# Fitting a helical minibinder to an ABM domain-containing protein

A surface built largely from alanine, proline and other aliphatic residues, with charged side chains close by, poses a mixed chemical problem. A binder must cover the nonpolar groups while leaving the charges either paired or in water. Such a site lies on the target here, an ABM domain-containing protein from Actinomycetes, and a 92-residue minibinder meets it with two helices. All structures and binding effects described here are computed, not measured.

Target sequence: MPDQGVTFINVIEVAAADVDAFVDQWRERAALMRTAPGFRDVRLHRALLPDTRFQLINVAHWDSAEACEAAGLNPTVVASVDQARRVATANPALYEVVAEFP

Starting binder: MSEEEREEKKEAAKRIERIIYRLMRILYRIFSSIQREFREAEEAAEESGSERDREEFARQKRFFEFAYKVYSAPYDFFDAILRALRRAVERD

The two are predicted to dock like this:
Amino acid sequence: MPDQGVTFINVIEVAAADVDAFVDQWRERAALMRTAPGFRDVRLHRALLPDTRFQLINVAHWDSAEACEAAGLNPTVVASVDQARRVATANPALYEVVAEFP
Amino acid sequence: MSEEEREEKKEAAKRIERIIYRLMRILYRIFSSIQREFREAEEAAEESGSERDREEFARQKRFFEFAYKVYSAPYDFFDAILRALRRAVERD
């Protein structure tokens, strides 16, 4: 029963001028990722203030670390991420919940 | 199908799934190493502009393009197996 799953968080440094283009490319990647085995959900968060260093934070939930990693191996996703790195610095990692309050 | 048979099916599928994930991770590590060399050669050529760096970039670009084509087929195969395994288990 994989009800815990894992949380993928990517803290993204990108110039404010590039945020809209990044989001458009991200939508294309997300459309592929959401069809992958083990995908649960994803939300891309935009900073409220323009001087915030990390303008975007991607938070996703997956059945397992393996499912998340495998989905990232999609050749189209790999190519899209490679293009995105030309204007952004990614800081991705996988997390588990260790505490929560309803 | 009996409950015991259903559990045996789930366990067998999990074992196969783990093998497939391991193979995909190995495949990606090889591909990502090639991609990294390509990116480094590109950066060097952009920074220096030297003929040596441009030649290295051209060579790494051709190798990367070949690797990308080769990588896609086994990825698609492994991905299809993963999807089939999940459907077979979830259906029951």

At the start, binder Tyr21, Met24, Tyr28, Phe31, Tyr68, Tyr71 and Tyr75 cover the target between Glu66 and Val78. Binder Arg25, Arg39 and Arg86 pair with target Glu69, Asp82 and Asp63, respectively, and binder Arg83 reaches target Thr35 and Pro37. Each step applies edits chosen by a script to the parent sequence, the best design so far.

## Step 1: R39W

Binder Arg39, on helix 1, forms a salt bridge with target Asp82 but also lies against the like-charged target Arg85. Per the model, R39W probably boosts affinity for the target, and it enters the parent sequence.

Tryptophan hydrogen-bonds to Asp82 and rests against Arg85. Binder Glu42 now pairs with that arginine, while binder Leu27 reaches target Leu73 and binder Tyr28 reaches target Glu69. A neutral side chain plausibly relieves repulsion in this pose while keeping a polar link to Asp82.

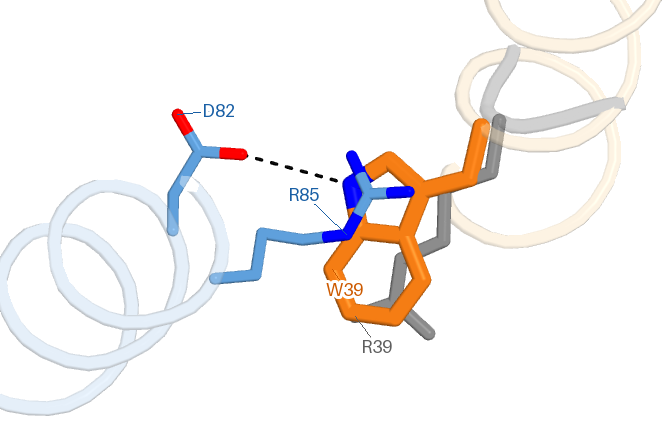
R39W beside target Asp82 and Arg85, with the old binder laid onto the new pose, the old side chain in gray, the new in orange and target residues in blue. Throughout, dashed lines are the polar contacts of just the one model drawn; the discussion ignores those that don't recur across predictions.

## Step 2: Y68I

Binder Tyr68, on helix 2, touches target Pro75 and Val78 and hydrogen-bonds to the proline's backbone. Under Y68I, predicted affinity goes up, and the edit is kept.

Isoleucine retains the Val78 contact without the hydrogen bond. Binder Met24 gains contact with target Leu73, and binder Glu43 loses a salt bridge to target Arg85. A compact aliphatic group may fit this nonpolar patch well enough to outweigh the polar losses.

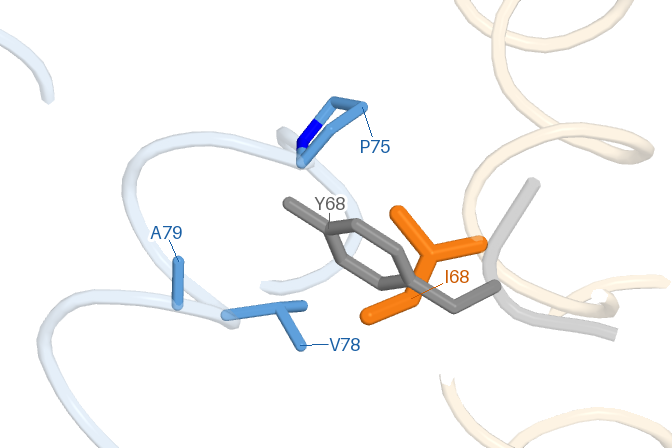
Y68I with target Pro75, Val78 and Ala79.

## Step 3: Y28H/F38N/W39R

On helix 1, binder Tyr28 lies against target Glu69 and Leu73, binder Phe38 grazes target Asp82 and Arg86, and binder Trp39 rests on target Arg85. Together, Y28H/F38N/W39R are expected to weaken the complex greatly, so the parent sequence stands.

His28 keeps only Leu73, Asn38 just brushes Arg85, and Arg39 finds no lasting partner. Binder Lys61 comes near the like-charged target Arg86, and binder Arg25 loses its packing against target Glu66. Lost aromatic surface and added positive charge near the target's arginines could both contribute, but no single edit can be blamed.

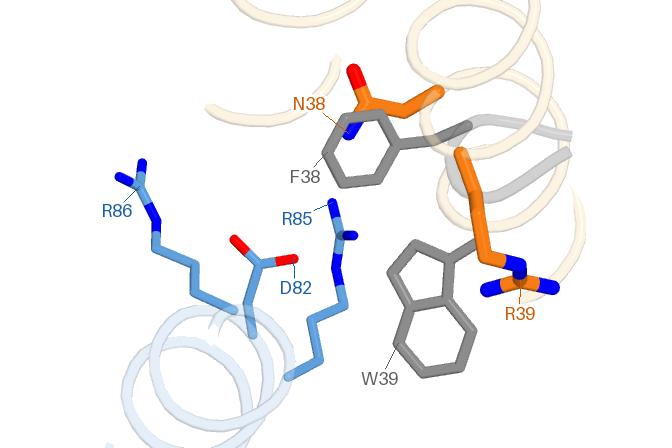
W39R and F38N with target Asp82, Arg85 and Arg86.

## Step 4: Y75A

Binder Tyr75, on helix 2, spans target Leu73, Asn74 and Pro75. Per the model, Y75A probably lowers affinity sharply, and it is discarded.

The variant cannot be placed on the target with confidence. A methyl group is presumably too small to replace the ring across this stretch.

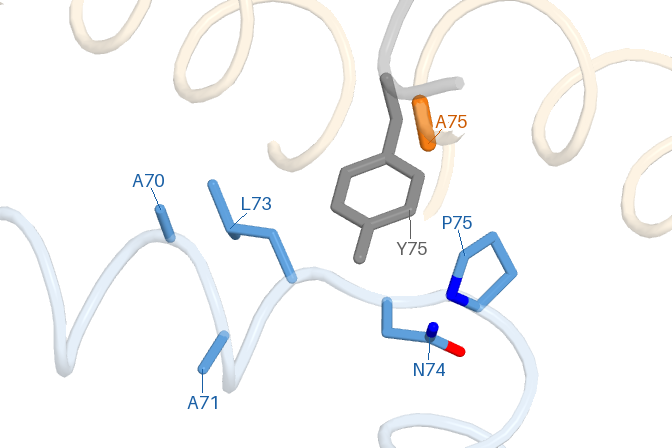
Y75A with target Ala70, Ala71, Leu73, Asn74 and Pro75.

## Step 5: Y28H/W39N

Binder Tyr28 still touches target Glu69 and Leu73, and binder Trp39 touches target Arg85. Under Y28H/W39N, computed affinity goes up, and both edits are carried forward.

His28 lies against target Leu73 and Val78, while Asn39 hydrogen-bonds to target Asp82 and Arg86. Binder Gln35 also bonds to Asp82, and binder Phe31 and Phe64 reach target Pro75 and Ala79, respectively. Binder Met24 leaves target Leu73, and binder Arg25 leaves target Glu66.

An amide both donates and accepts hydrogen bonds, which may suit neighboring opposite charges, although the gain belongs to the pair of edits. The result also suggests that histidine alone does not account for step 3.

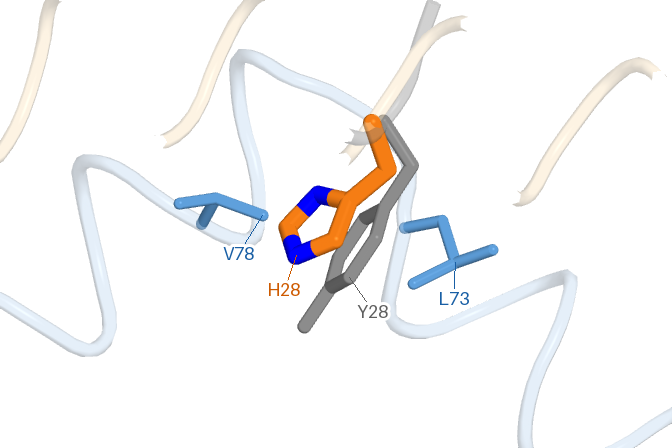
Y28H with target Leu73 and Val78, the old binder laid onto the new pose.

## Step 6: L82Y

Binder Leu82, on helix 2, sits against Pro37 in a target loop. L82Y is expected to weaken the complex severely and is not kept.

No reliable bound arrangement emerges. The longer, rigid phenol may not fit the space that leucine occupies.

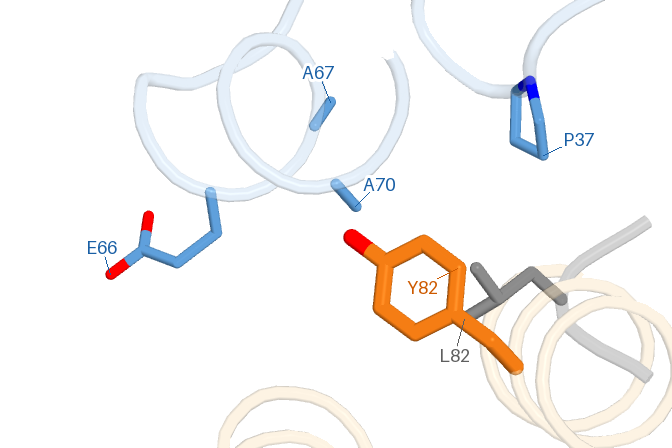
L82Y with target Pro37, Glu66, Ala67 and Ala70.

## Step 7: F63I

Binder Phe63, on helix 2, has no persistent contact with the target. Per the model, F63I probably does little to affinity, and the parent sequence keeps phenylalanine.

Isoleucine is equally unengaged, which likely explains the indifference.

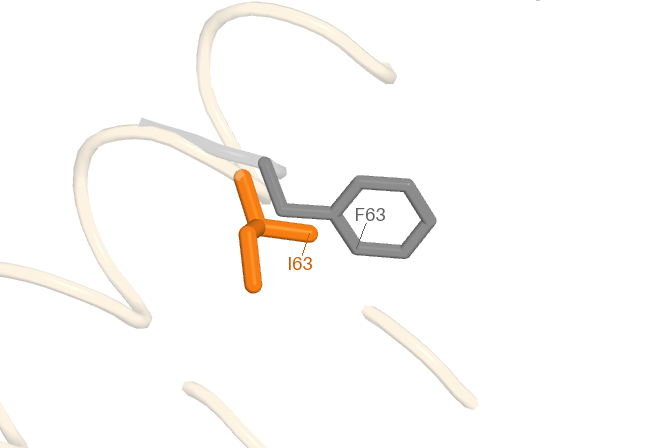
F63I, with no target residue near enough to draw.

## Step 8: Y75F

Binder Tyr75 covers target Leu73, Asn74 and Pro75, and in the current parent sequence it also hydrogen-bonds to the backbone of target Ala70. Under Y75F, predicted affinity holds roughly steady, and tyrosine stays.

Phenylalanine covers the same residues without that bond. The salt bridge from binder Arg25 to target Glu69 also disappears, as does the hydrogen bond from binder Gln35 to target Asp82. Read alongside Y75A, this suggests that the ring matters much more than its hydroxyl.

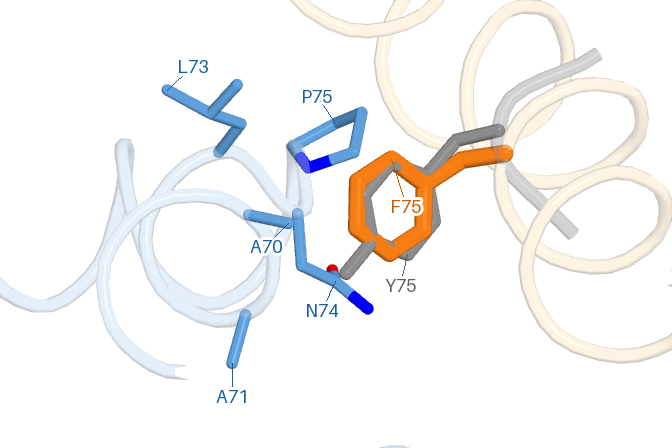
Y75F with target Ala70, Ala71, Leu73, Asn74 and Pro75.

## Step 9: E42Q/E43D/D79A

On helix 1, binder Glu42 pairs with target Arg86, while binder Glu43 has no regular partner. On helix 2, binder Asp79 touches target Pro37. E42Q/E43D/D79A is expected to strengthen the complex, and all three edits join the parent sequence.

Gln42 lies along target Arg86 and hydrogen-bonds to it and to target Gln83. Binder Asp43 and Glu46 both form salt bridges with that arginine. Binder Ala79 keeps the Pro37 contact, and the binder's own Arg86 settles against target Asp63. A richer polar network and the removal of a carboxylate beside proline are both plausible benefits, but their shares cannot be separated.

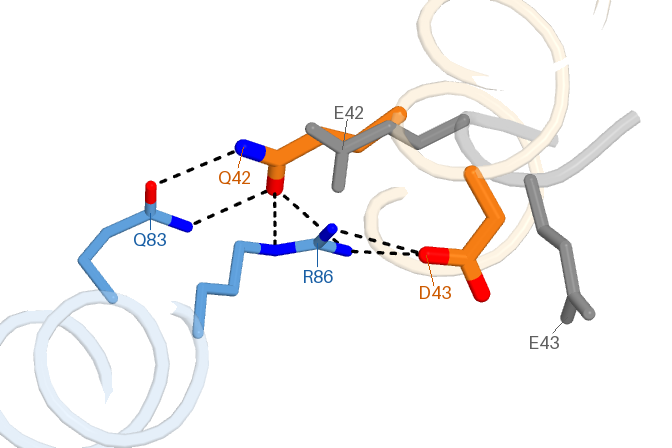
E42Q and E43D with target Gln83 and Arg86.

## Step 10: N39R

Binder Asn39 now hydrogen-bonds to target Asp82 alone. Per the model, N39R probably leaves affinity about where it is, so asparagine remains.

Arginine makes a salt bridge to Asp82, and binder Gln35 packs against the same residue. The starting design's close approach to target Arg85 does not reappear, so the cost of arginine here seems to depend on its surroundings.

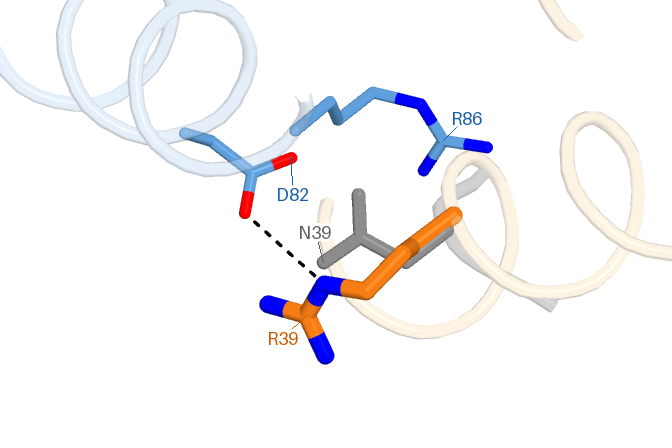
N39R with target Asp82 and Arg86.

## Step 11: F31K

Binder Phe31, on helix 1, lies across target Pro75 and Val78. Under F31K, modelled affinity falls steeply, and the edit is dropped.

The prediction no longer settles on a trustworthy pose. Lysine probably fails because it removes a broad nonpolar face and brings a charge to a patch that cannot compensate for its lost hydration.

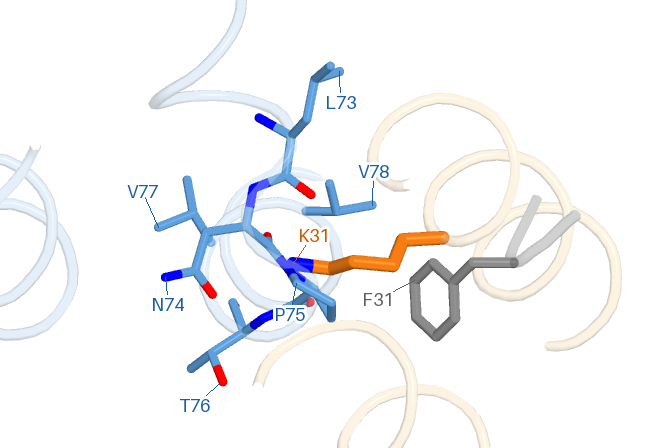
F31K with target Leu73 through Val78, the variant laid onto the earlier design's pose.

## Step 12: F66K

Binder Phe66, on helix 2, makes no sustained target contact. F66K is expected to leave the complex essentially unchanged and is not adopted.

Lysine also stays clear of the target, though binder Gln35 gains packing against target Asp82. The substitution that is costly at position 31 is likely tolerated here because it lies outside the interface.

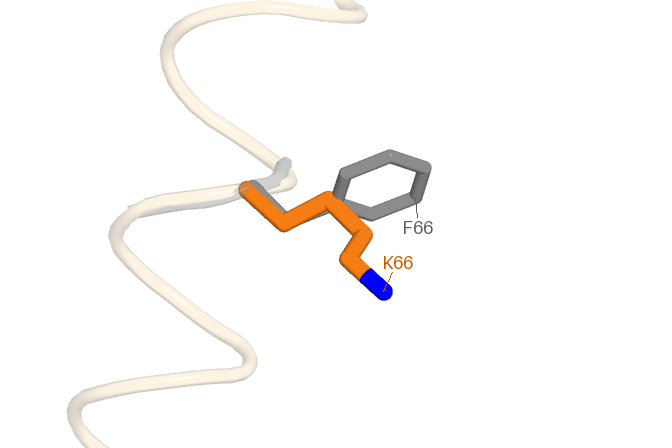
F66K, with no target residue close enough to show.

## Step 13: K14E

Binder Lys14, on helix 1, has no stable partner on the target. Per the model, K14E probably does not alter affinity appreciably, and lysine is retained.

Glutamate finds no partner either, while binder Met24 picks up target Ala70. The sign of an unpaired charge here appears to matter little.

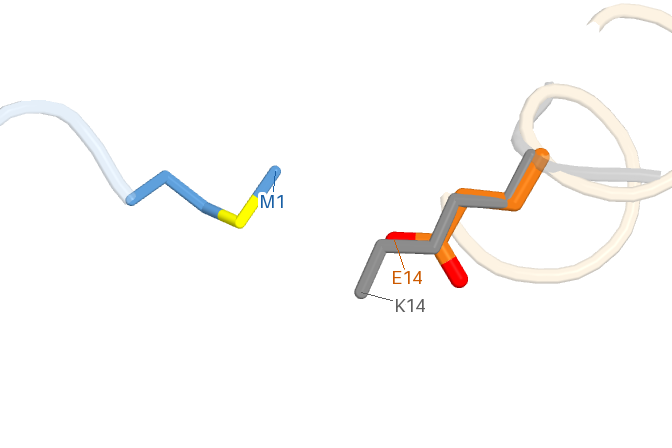
K14E with target Met1.

## Step 14: A88Y

Binder Ala88, late in helix 2, does not engage the target consistently. Under A88Y, computed affinity holds about steady, and the parent sequence is unchanged.

Tyrosine makes no lasting contact, so its extra surface presumably goes unused. Binder Met24 and Tyr71 gain contacts with target Ala70 and Pro75, respectively, without evident benefit.

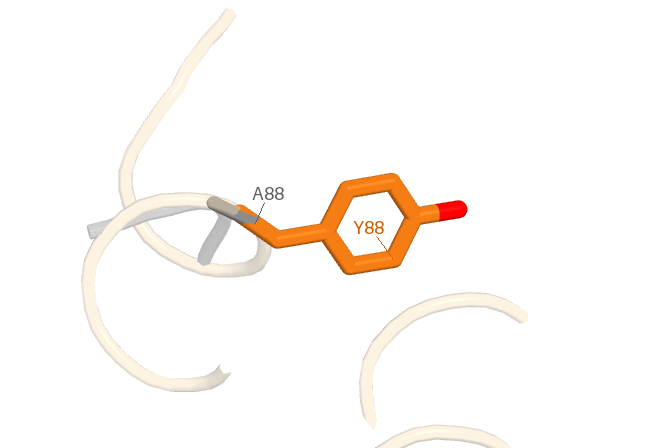
A88Y, with no target residue within drawing range.

## Step 15: H28Y/R83H

Binder His28 touches target Leu73 and Val78. Binder Arg83, on helix 2, rests on target Pro37 and hydrogen-bonds to the backbone of target Thr35. H28Y/R83H is expected to leave the complex about as stable, and neither edit is kept.

Both replacements reproduce the old contacts. Each position may therefore accept either side chain, although offsetting effects cannot be excluded.

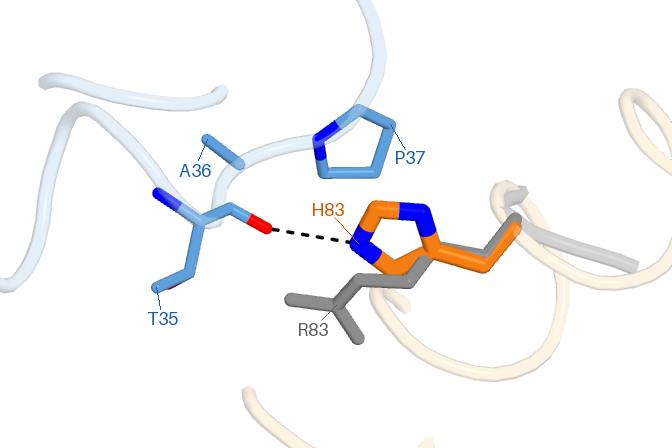
R83H with target Thr35, Ala36 and Pro37.

## Step 16: Y21R

Binder Tyr21, on helix 1, covers target Glu66, Ala67 and Ala70. Per the model, Y21R probably has little effect on affinity, and tyrosine stays.

Arginine touches Glu66 and Ala70 but forms no salt bridge. Elsewhere, binder Gln35 gains packing on target Asp82, and binder Tyr71 replaces binder Ile68 against target Pro75. Binder Ala79 and Arg86 lose packing on target Pro37 and Asp63, respectively. Arginine's aliphatic stem may stand in for much of the ring.

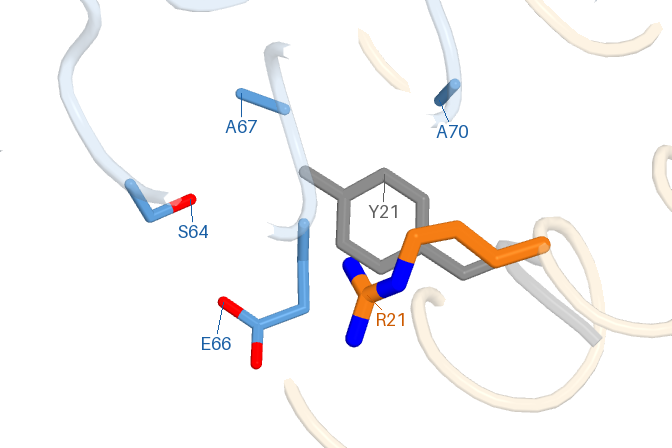
Y21R with target Ser64, Glu66, Ala67 and Ala70.

## The resulting design

The best design is the one from step 9. It carries Y28H/R39N/E42Q/E43D/Y68I/D79A relative to the start and is predicted to bind far better, with a confidently modelled interface.

Final binder: MSEEEREEKKEAAKRIERIIYRLMRILHRIFSSIQREFNEAQDAAEESGSERDREEFARQKRFFEFAIKVYSAPYDFFAAILRALRRAVERD

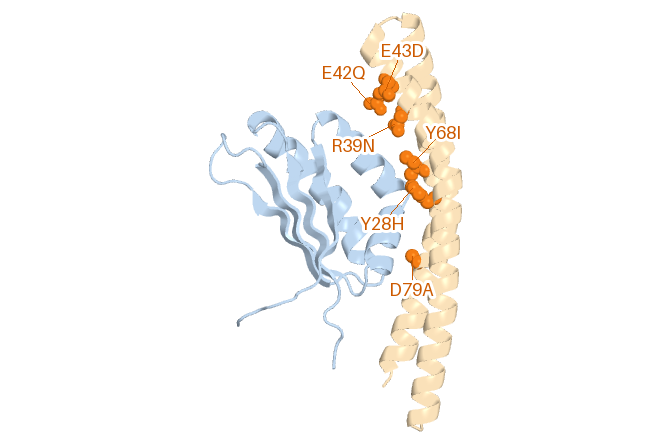
The whole final complex, with the target in pale blue, the binder in pale orange and side chains that differ from the start as orange spheres.

## What this target wants from a binder

The predictions favor nonpolar cover over target Leu73, Pro75, Val78 and Ala79. On the binder, this means phenylalanine at 31, tyrosine or phenylalanine at 75, and isoleucine in preference to tyrosine at 68, supported by Phe64 and a histidine or tyrosine ring at 28. Nearby, binder position 21 covers target Glu66 and Ala70 with either tyrosine or arginine.

Around target Asp82, Gln83 and Arg86, the favored arrangement has amides at binder positions 35, 39 and 42, and carboxylates at 43 and 46 facing the arginine. The evidence supports these as a group, and arginine at 39 does about as well once the others are present. At the target's Pro37 loop, the favored design uses binder Ala79 and Leu82, a hydrogen-bond donor at 83 for the backbone of target Thr35, and binder Arg86 to pair with target Asp63.

The predictions argue against cutting binder position 75 down to alanine, putting lysine at 31 or enlarging Leu82 to tyrosine. More tentatively, they disfavor positive charge close to target Arg85 and Arg86. The edits tried outside the interface, at binder positions 14, 63, 66 and 88, bring no predicted gain.